# Antibody recognition of an Mrr domain protein

The target is a type IV restriction endonuclease Mrr domain-containing protein from Eubacteriales.

Target sequence: MYQFIRRLCTLYYLHMTMKRIDKLSGRAFERYLTIQFRHLGYRVKLTSYSHDYGADLVLRKWGKKTVVQAKRYERNVGIAAVQEVVGSIAYYKADNAMVVTNSNFTKSARNLAHRNEVELWGRKEIQKKFHIK

Starting antibody Fv, numbered sequentially along each chain: VH: DVQLQESGPSLVKPSQTLSLTCSVTGDSISNGFWSWIRKFPGNRLEYMGYVSGRGSTYYNPSLKSRISITRDTSKNQYYLDLNSVTTEDTATYYCANERGDYWGQGTLVTVSA VL: DIVLTQSPATLSVTPGNSVSLSCRASQSIRSVLHWYQQKSHESPRLLIKYADTRESGIPSRFRGRGRGTRFRLSINSVETEDFGMYFCQQSKRYPLTFGGGTKLEIK

A model of the two together, with the target as the first chain:
Amino acid sequence: MYQFIRRLCTLYYLHMTMKRIDKLSGRAFERYLTIQFRHLGYRVKLTSYSHDYGADLVLRKWGKKTVVQAKRYERNVGIAAVQEVVGSIAYYKADNAMVVTNSNFTKSARNLAHRNEVELWGRKEIQKKFHIK
Amino acid sequence: DVQLQESGPSLVKPSQTLSLTCSVTGDSISNGFWSWIRKFPGNRLEYMGYVSGRGSTYYNPSLKSRISITRDTSKNQYYLDLNSVTTEDTATYYCANERGDYWGQGTLVTVSA
Amino acid sequence: DIVLTQSPATLSVTPGNSVSLSCRASQSIRSVLHWYQQKSHESPRLLIKYADTRESGIPSRFRGRGRGTRFRLSINSVETEDFGMYFCQQSKRYPLTFGGGTKLEIK
């Protein structure tokens, strides 16, 4: 029973439209990303988000650890999200860092990400990577 | 308005434990990372470690097992204990949040017989 | 540990002139380098985070730049209140480490 229901929930999340994703709560967006990254072959841990240096997700694949900030926003993601994920690198001993959003990024966020080798997945990137219609 | 203030003895004898308190006002220590940093004579700064609001810790390996950092969320305070001090532990001790935007005033601790 | 080497150790300058302070890391720290000012009998004051982002209330005459292993802090038209110690600090890897400092003094 639990395994069957969990498979149905996974299929629901994997086939979400962008319109539905835009209406997710921040917490539901993190769960959505967990399912999508697991589908891409990552081991995924959700983190507690009560600290200044928090990452929302920790991904592992091929012996590499990636810290992720997840932002479900109506507006462009600013520099603060990039600062948060970069600031978490030391705490999690991460190899890589990224910010994932249903929206886009400000120029200052893109500049800081470039200088810190932070991967940015905005709206178009997640549509392509997750095969969203 | 976040403020941090160190308190504790200014003189400690060798082999004793140096114990300091950081009192935090204007924010709860239940959130964030709370650090101790010291400045030696000659202007060398050393990061000592942190305690998080949830109680996780990190200690600089240079201090090995001599250091303990704890907190009391009900008093909104966190603490430094440094065991087995020598004269080389004479320094000004600061509490600060991990981001470094709030620092205490600093307290000089002298280790002398 | 990541070693931060600051140069010069001392800079003598007449108010109104501009200066540049150097910080070099023993390995790449991306741009996870922060600058502090410390005046006599005061606590360190955070000036710049992530190599180039000024903290709130910091005058625009303070400018940071760099990435990887080489970083600079520039102060255009030094004012009398700018004299004191300047430290760089990295937070790319624990333990967090500080540079040895540059003393900015009146010429």

Nothing here is measured in a laboratory, and every structure and effect comes from computational prediction.

Design 1. VL Lys92 to Tyr, in CDR-L3, improves predicted binding over the starting antibody. Both residues pack against Ile89 on a target helix, but an aromatic ring probably suits this nonpolar partner better than a flexible, charged chain. Elsewhere, VH Phe33 gains contact with target Asp52, and VL Tyr50 loses a backbone hydrogen bond to target Arg115. This design becomes the incumbent.

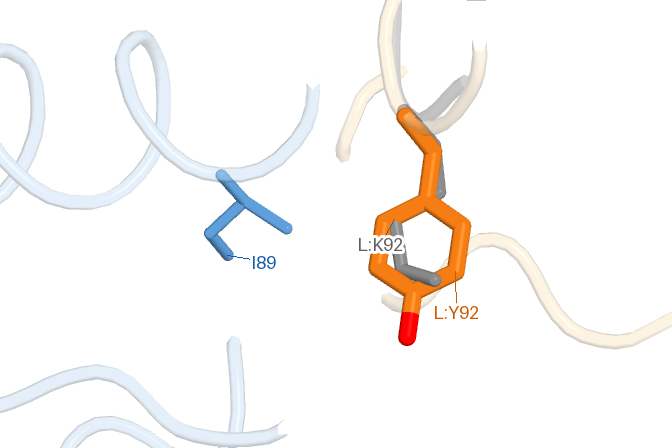
VL Lys92 to Tyr beside target Ile89, with the old side chain gray, the new one orange and the target blue. In every panel, a dashed line is a polar contact in that particular model; only those that persist from model to model count as bonds in the text.

Design 2. VH Phe33 to Val, VL Ser31 to Ala, VL Val32 to Ile and VL Tyr94 to Leu together improve predicted binding. VH Val33 keeps target Tyr53 and Tyr91 but gives up Asp52. VL Ala31 packs on target Arg115, whose backbone the serine hydrogen-bonded. VL Ile32 still meets target Val86, and VL Leu94 still covers Ala90 and Tyr91. VH Tyr50 gains packing and a hydrogen bond with target Tyr53, and VH Arg54 reaches Ser50. No substitution can be credited alone, and all four pass into the new incumbent.

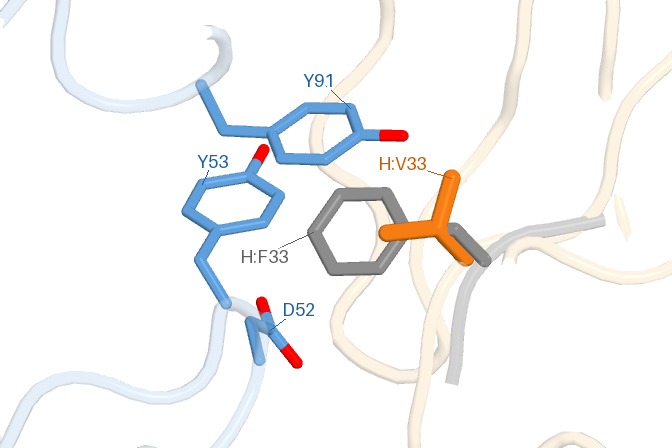
VH Phe33 to Val with target Asp52, Tyr53 and Tyr91.

Design 3. With VL Tyr92 to Ala, predicted binding is reduced. The methyl group only grazes target Ile89 and Ala90, and neighboring VL Arg93 loses its hydrogen bond to the backbone of target Ala94. Covering Ile89 appears to need a larger side chain, so tyrosine stays.

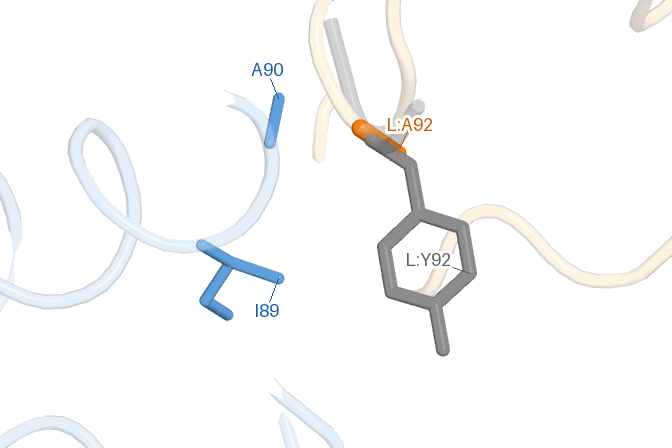
VL Tyr92 to Ala with target Ile89 and Ala90.

Design 4. VL Tyr50 to Glu, in CDR-L2, is predicted to be severely damaging. The tyrosine lies against target Gln83, Val86 and Leu112 and hydrogen-bonds to the Gln83 backbone. The variant yields no reliable model of the complex, but removing the ring and placing a charge on this largely nonpolar patch is a plausible cause. The incumbent stands.

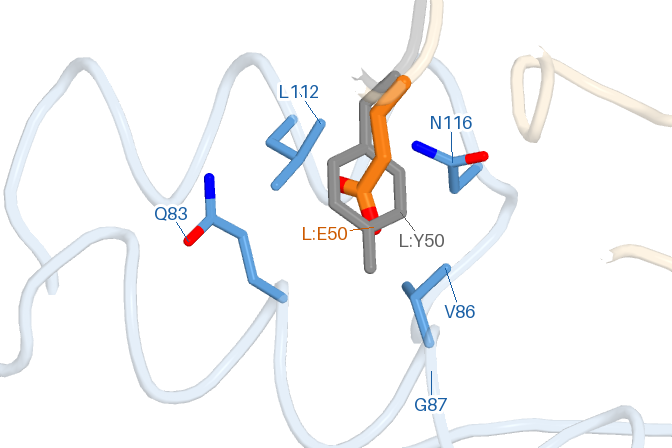
VL Tyr50 to Glu, laid onto the incumbent's pose, near target Gln83, Val86 and Leu112.

Design 5. VL Ala31 to Gln, in CDR-L1, reduces predicted binding. Glutamine keeps the alanine's packing on target Arg115 and its backbone hydrogen bond to Asn116, while adding a hydrogen bond to Arg115 and packing on Asn116. These gains do not explain the loss, which may reflect crowding or the cost of ordering a long polar chain. Alanine is retained.

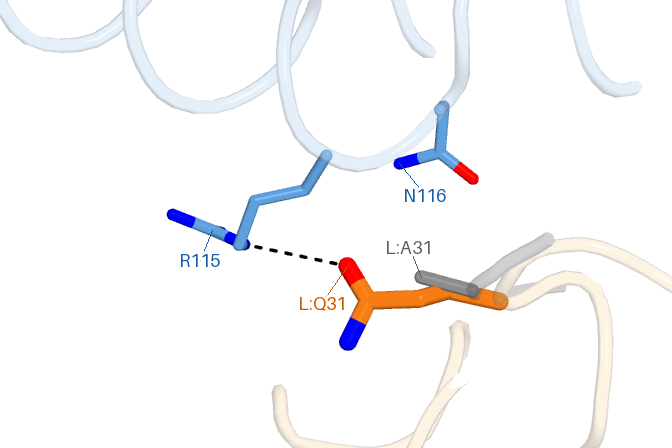
VL Ala31 to Gln with target Arg115 and Asn116.

Design 6. VL Leu94 to Gln, in CDR-L3, is predicted to be damaging. Leucine packs on target Ala90 and Tyr91, whereas glutamine only brushes Ala90. The hydrogen bond from VH Tyr50 to target Tyr53 also disappears, as does VH Glu98's packing on Tyr91. A polar amide seems a poor cover for this helical surface, and leucine stays.

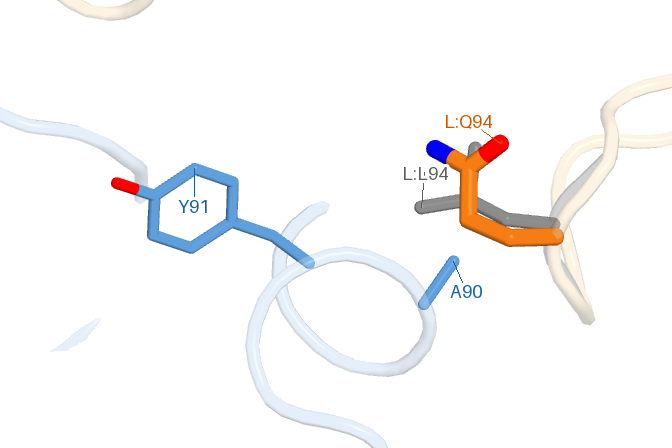
VL Leu94 to Gln with target Ala90 and Tyr91.

Design 7. For VL Ala31 to His, predicted binding is greatly reduced. Alanine sits close to target Arg115 and Asn116, and with histidine the antibody cannot be placed confidently. Together with the glutamine result, this suggests little room for a large side chain. The substitution is dropped.

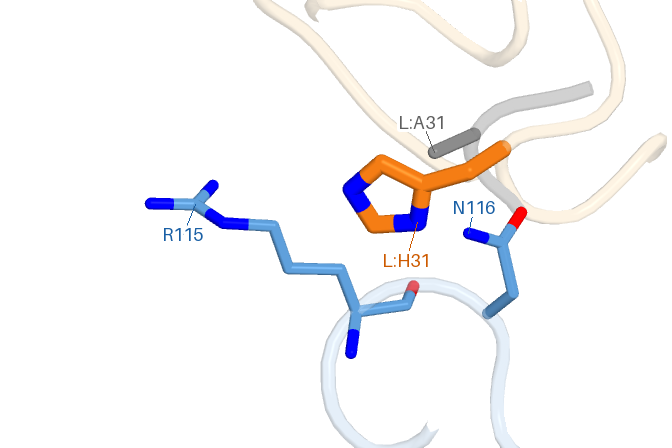
VL Ala31 to His with target Arg115 and Asn116.

Design 8. Combining VH Gly53 to Pro, VH Arg54 to Tyr, VH Arg99 to Ser and VL Tyr92 to Asn sharply reduces predicted binding. In the incumbent, VH Gly53 and Arg99 only skim the target, VH Arg54 packs on target Ser50 and Asp52, and VL Tyr92 covers Ile89. No dependable arrangement emerges for the variant. Proline may distort CDR-H2, and asparagine may leave Ile89 poorly covered, but the effects cannot be separated. None is kept.

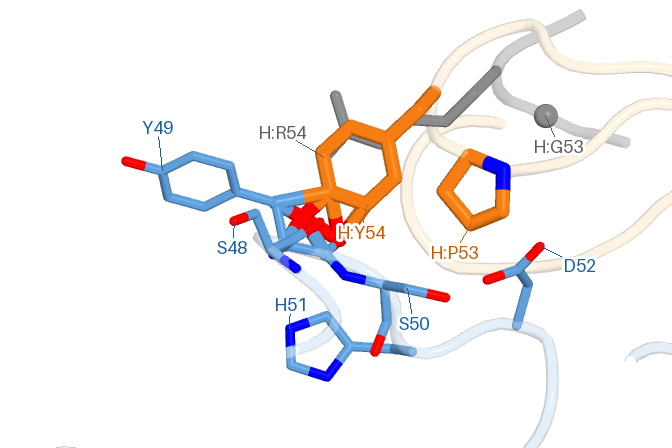
VH Arg54 to Tyr and VH Gly53 to Pro beside target Ser50, His51 and Asp52.

Design 9. VH Arg54 to Tyr, VL Ile32 to Asn, VL Tyr92 to Gln and VL Leu94 to Val are jointly predicted to be very damaging. Amides replace the side chains that pack on target Val86 and Ile89, and the one covering Ala90 and Tyr91 shrinks. Lost nonpolar packing is a reasonable inference, although the modelled complex is too uncertain to show it and the arginine beside target Asp52 is also gone. The incumbent remains.

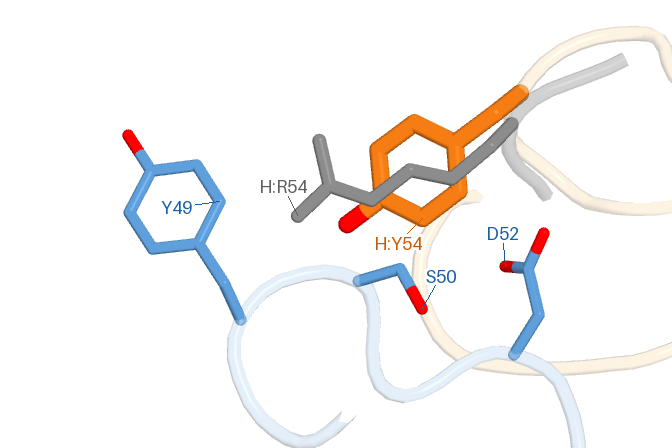
VH Arg54 to Tyr, laid onto the incumbent's pose, near target Tyr49, Ser50 and Asp52.

Design 10. With VH Val33 to Tyr, VH Arg54 to Asp, VH Glu98 to Gly and VL Ile32 to Lys, predicted binding is greatly reduced. In the incumbent's geometry, the set would put a negative charge near target Asp52 and a positive one against Val86, while changing two side chains that pack on Tyr91. Any of these could contribute, and no trustworthy structure distinguishes them. All are discarded.

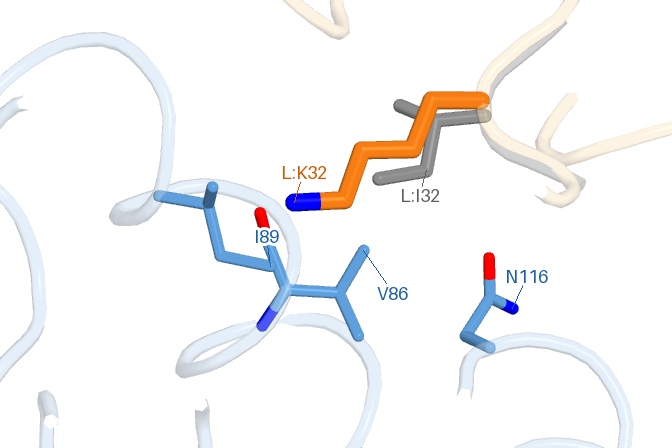
VL Ile32 to Lys, laid onto the incumbent's pose, near target Val86, Ile89 and Asn116.

Design 11. VL Tyr92 to Trp is predicted to be tolerated, with no clear gain. Tryptophan packs on target Ile89 as tyrosine does, suggesting that either aromatic residue supplies enough surface. Tyrosine remains in the incumbent.

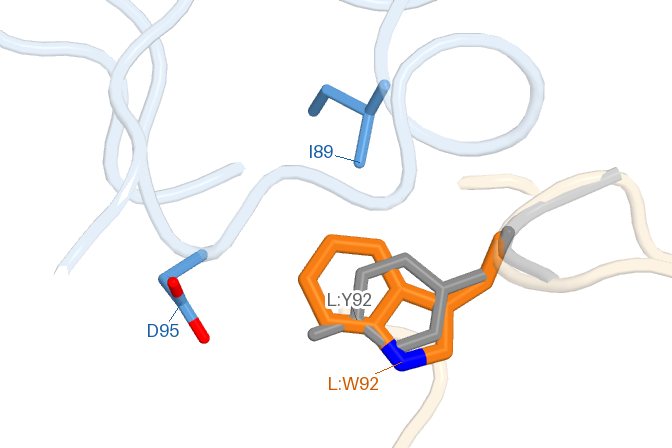
VL Tyr92 to Trp with target Ile89 and Asp95.

Design 12. VL Ile32 to His, in CDR-L1, greatly reduces predicted binding. Isoleucine offers target Val86 an aliphatic partner, while the histidine variant has no well-defined placement. A polar ring probably fits this spot badly, consistent with the losses in the combinations carrying asparagine or lysine here. Isoleucine is kept.

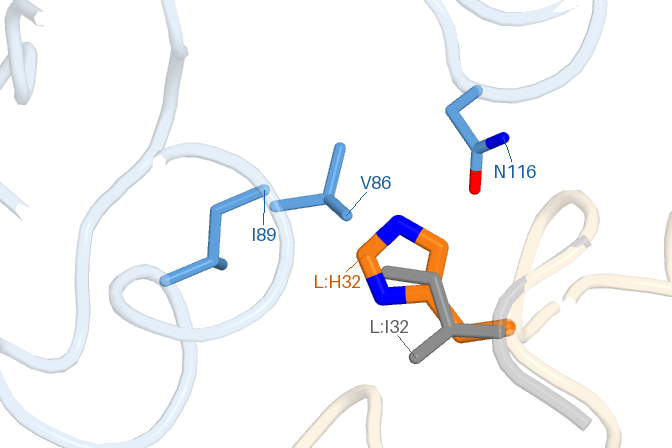
VL Ile32 to His with target Val86, Ile89 and Asn116.

Design 13. VH Gly32 to Lys, in CDR-H1, leaves predicted binding essentially unchanged. Glycine lightly touches target His51 and Asp52, and lysine forms no lasting contact despite the nearby acid. The position appears peripheral, and glycine stays.

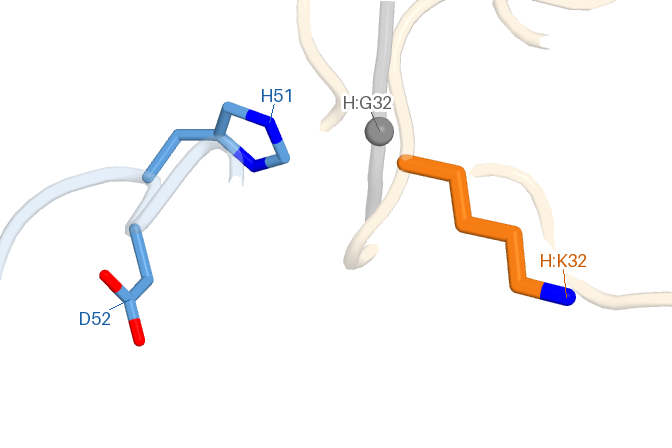
VH Gly32 to Lys with target His51 and Asp52.

Design 14. VL Leu96 to Phe, in CDR-L3, is predicted to be advantageous. Leucine scarcely reaches target Tyr91, whereas phenylalanine packs on both Ala90 and Tyr91. The larger ring likely fills spare room on the surface that VL Leu94 also covers. This design is the new incumbent.

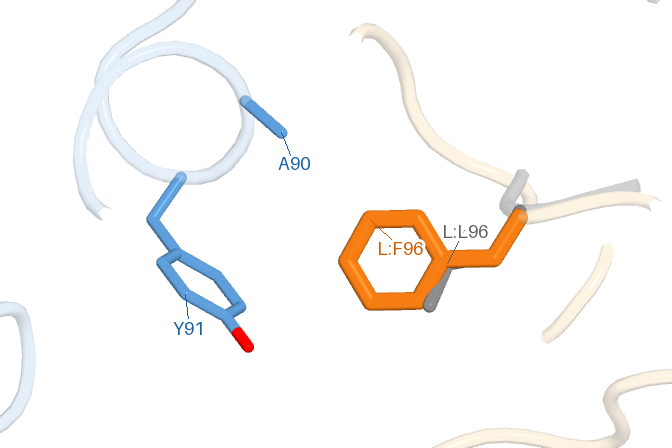
VL Leu96 to Phe with target Ala90 and Tyr91.

Design 15. VL Tyr50 to Asn reduces predicted binding. Asparagine keeps contact with target Leu112 and the backbone hydrogen bond to Arg115, but loses the packing on Gln83 and Val86 and the hydrogen bond to the Gln83 backbone. As with glutamate, the ring's breadth seems to be missed, though the neutral replacement costs less. Tyrosine is retained.

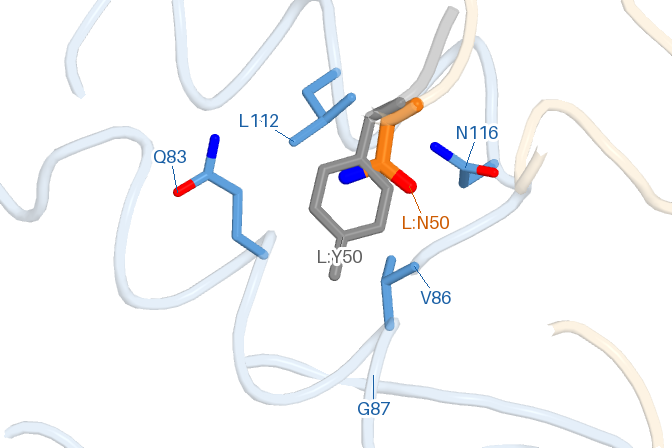
VL Tyr50 to Asn near target Gln83, Val86 and Leu112.

Design 16. VH Val33 to Ile, VH Glu98 to Gly, VL Ala31 to Val and VL Tyr92 to Ala together reduce predicted binding by a wide margin. VH Ile33 adds contact with target Asp52, and VH Gly98, like the glutamate in this incumbent, hardly touches Tyr91. VL Val31 packs on target Asn116 but loses the backbone hydrogen bond to it, VL Ala92 largely uncovers Ile89, and VL Tyr50 loses Leu112 and Arg115. VL Ala92, already unfavorable alone, probably accounts for part of the decline. The set is rejected.

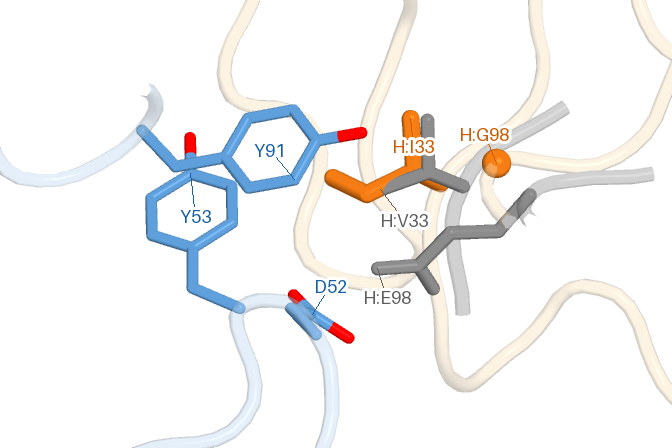
VH Val33 to Ile and VH Glu98 to Gly with target Asp52, Tyr53 and Tyr91.

Design 17. With VL Thr53 to Leu, in CDR-L2, predicted binding is improved. Threonine makes only glancing contact with target Ile79 and Gln83, while leucine packs on Ile79 and Leu112. The added nonpolar contact apparently outweighs the loss of VL Tyr50's hydrogen bond to the Gln83 backbone. Leucine is carried forward.

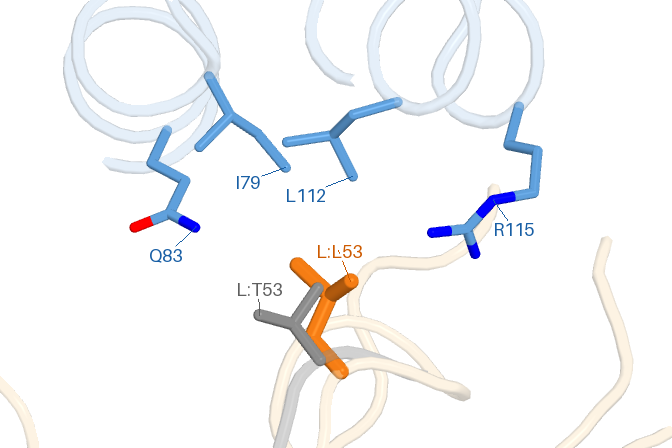
VL Thr53 to Leu with target Ile79, Gln83, Leu112 and Arg115.

Design 17 is the best overall, with a confidently modelled interface and predicted binding greatly improved over the start. It combines the substitutions of designs 1, 2, 14 and 17.

Final sequence: VH: DVQLQESGPSLVKPSQTLSLTCSVTGDSISNGVWSWIRKFPGNRLEYMGYVSGRGSTYYNPSLKSRISITRDTSKNQYYLDLNSVTTEDTATYYCANERGDYWGQGTLVTVSA VL: DIVLTQSPATLSVTPGNSVSLSCRASQSIRAILHWYQQKSHESPRLLIKYADLRESGIPSRFRGRGRGTRFRLSINSVETEDFGMYFCQQSYRLPFTFGGGTKLEIK

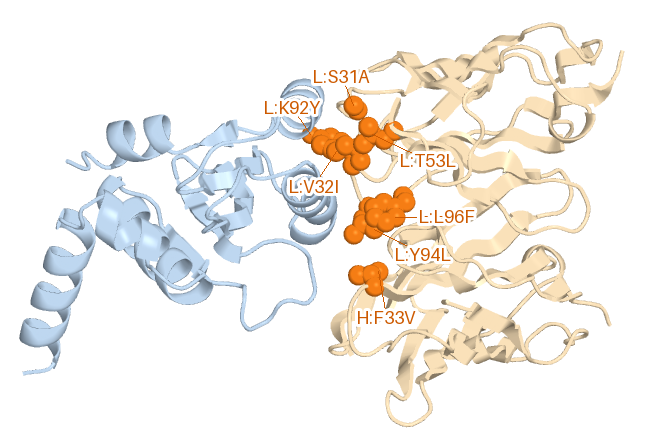
The final complex, with the target pale blue, the antibody pale orange and the substituted side chains as orange spheres.

Against this target, the predictions favor nonpolar coverage of its helices, chiefly by VL. They call for an aromatic residue at VL 92 against Ile89, leucine at VL 94 and phenylalanine at VL 96 against Ala90 and Tyr91, and an aliphatic residue at VL 32 against Val86. VL Tyr50 spans Gln83, Val86 and Leu112, and VL Leu53 extends the coverage to Ile79. VL 31, beside Arg115 and Asn116, is best kept small.

VH Val33 and Tyr50 pack on target Tyr53 and Tyr91. Polar contacts surround this core in the model, although their individual value is untested: VH Ser52 and Ser56 hydrogen-bond to target Asp52, VL Arg30 pairs with Glu117, and VL Asp52 pairs with Arg115. The predictions disfavor bulk at VL 31, truncation at VL 92, and charged or strongly polar replacements at VL 32, 50 and 94.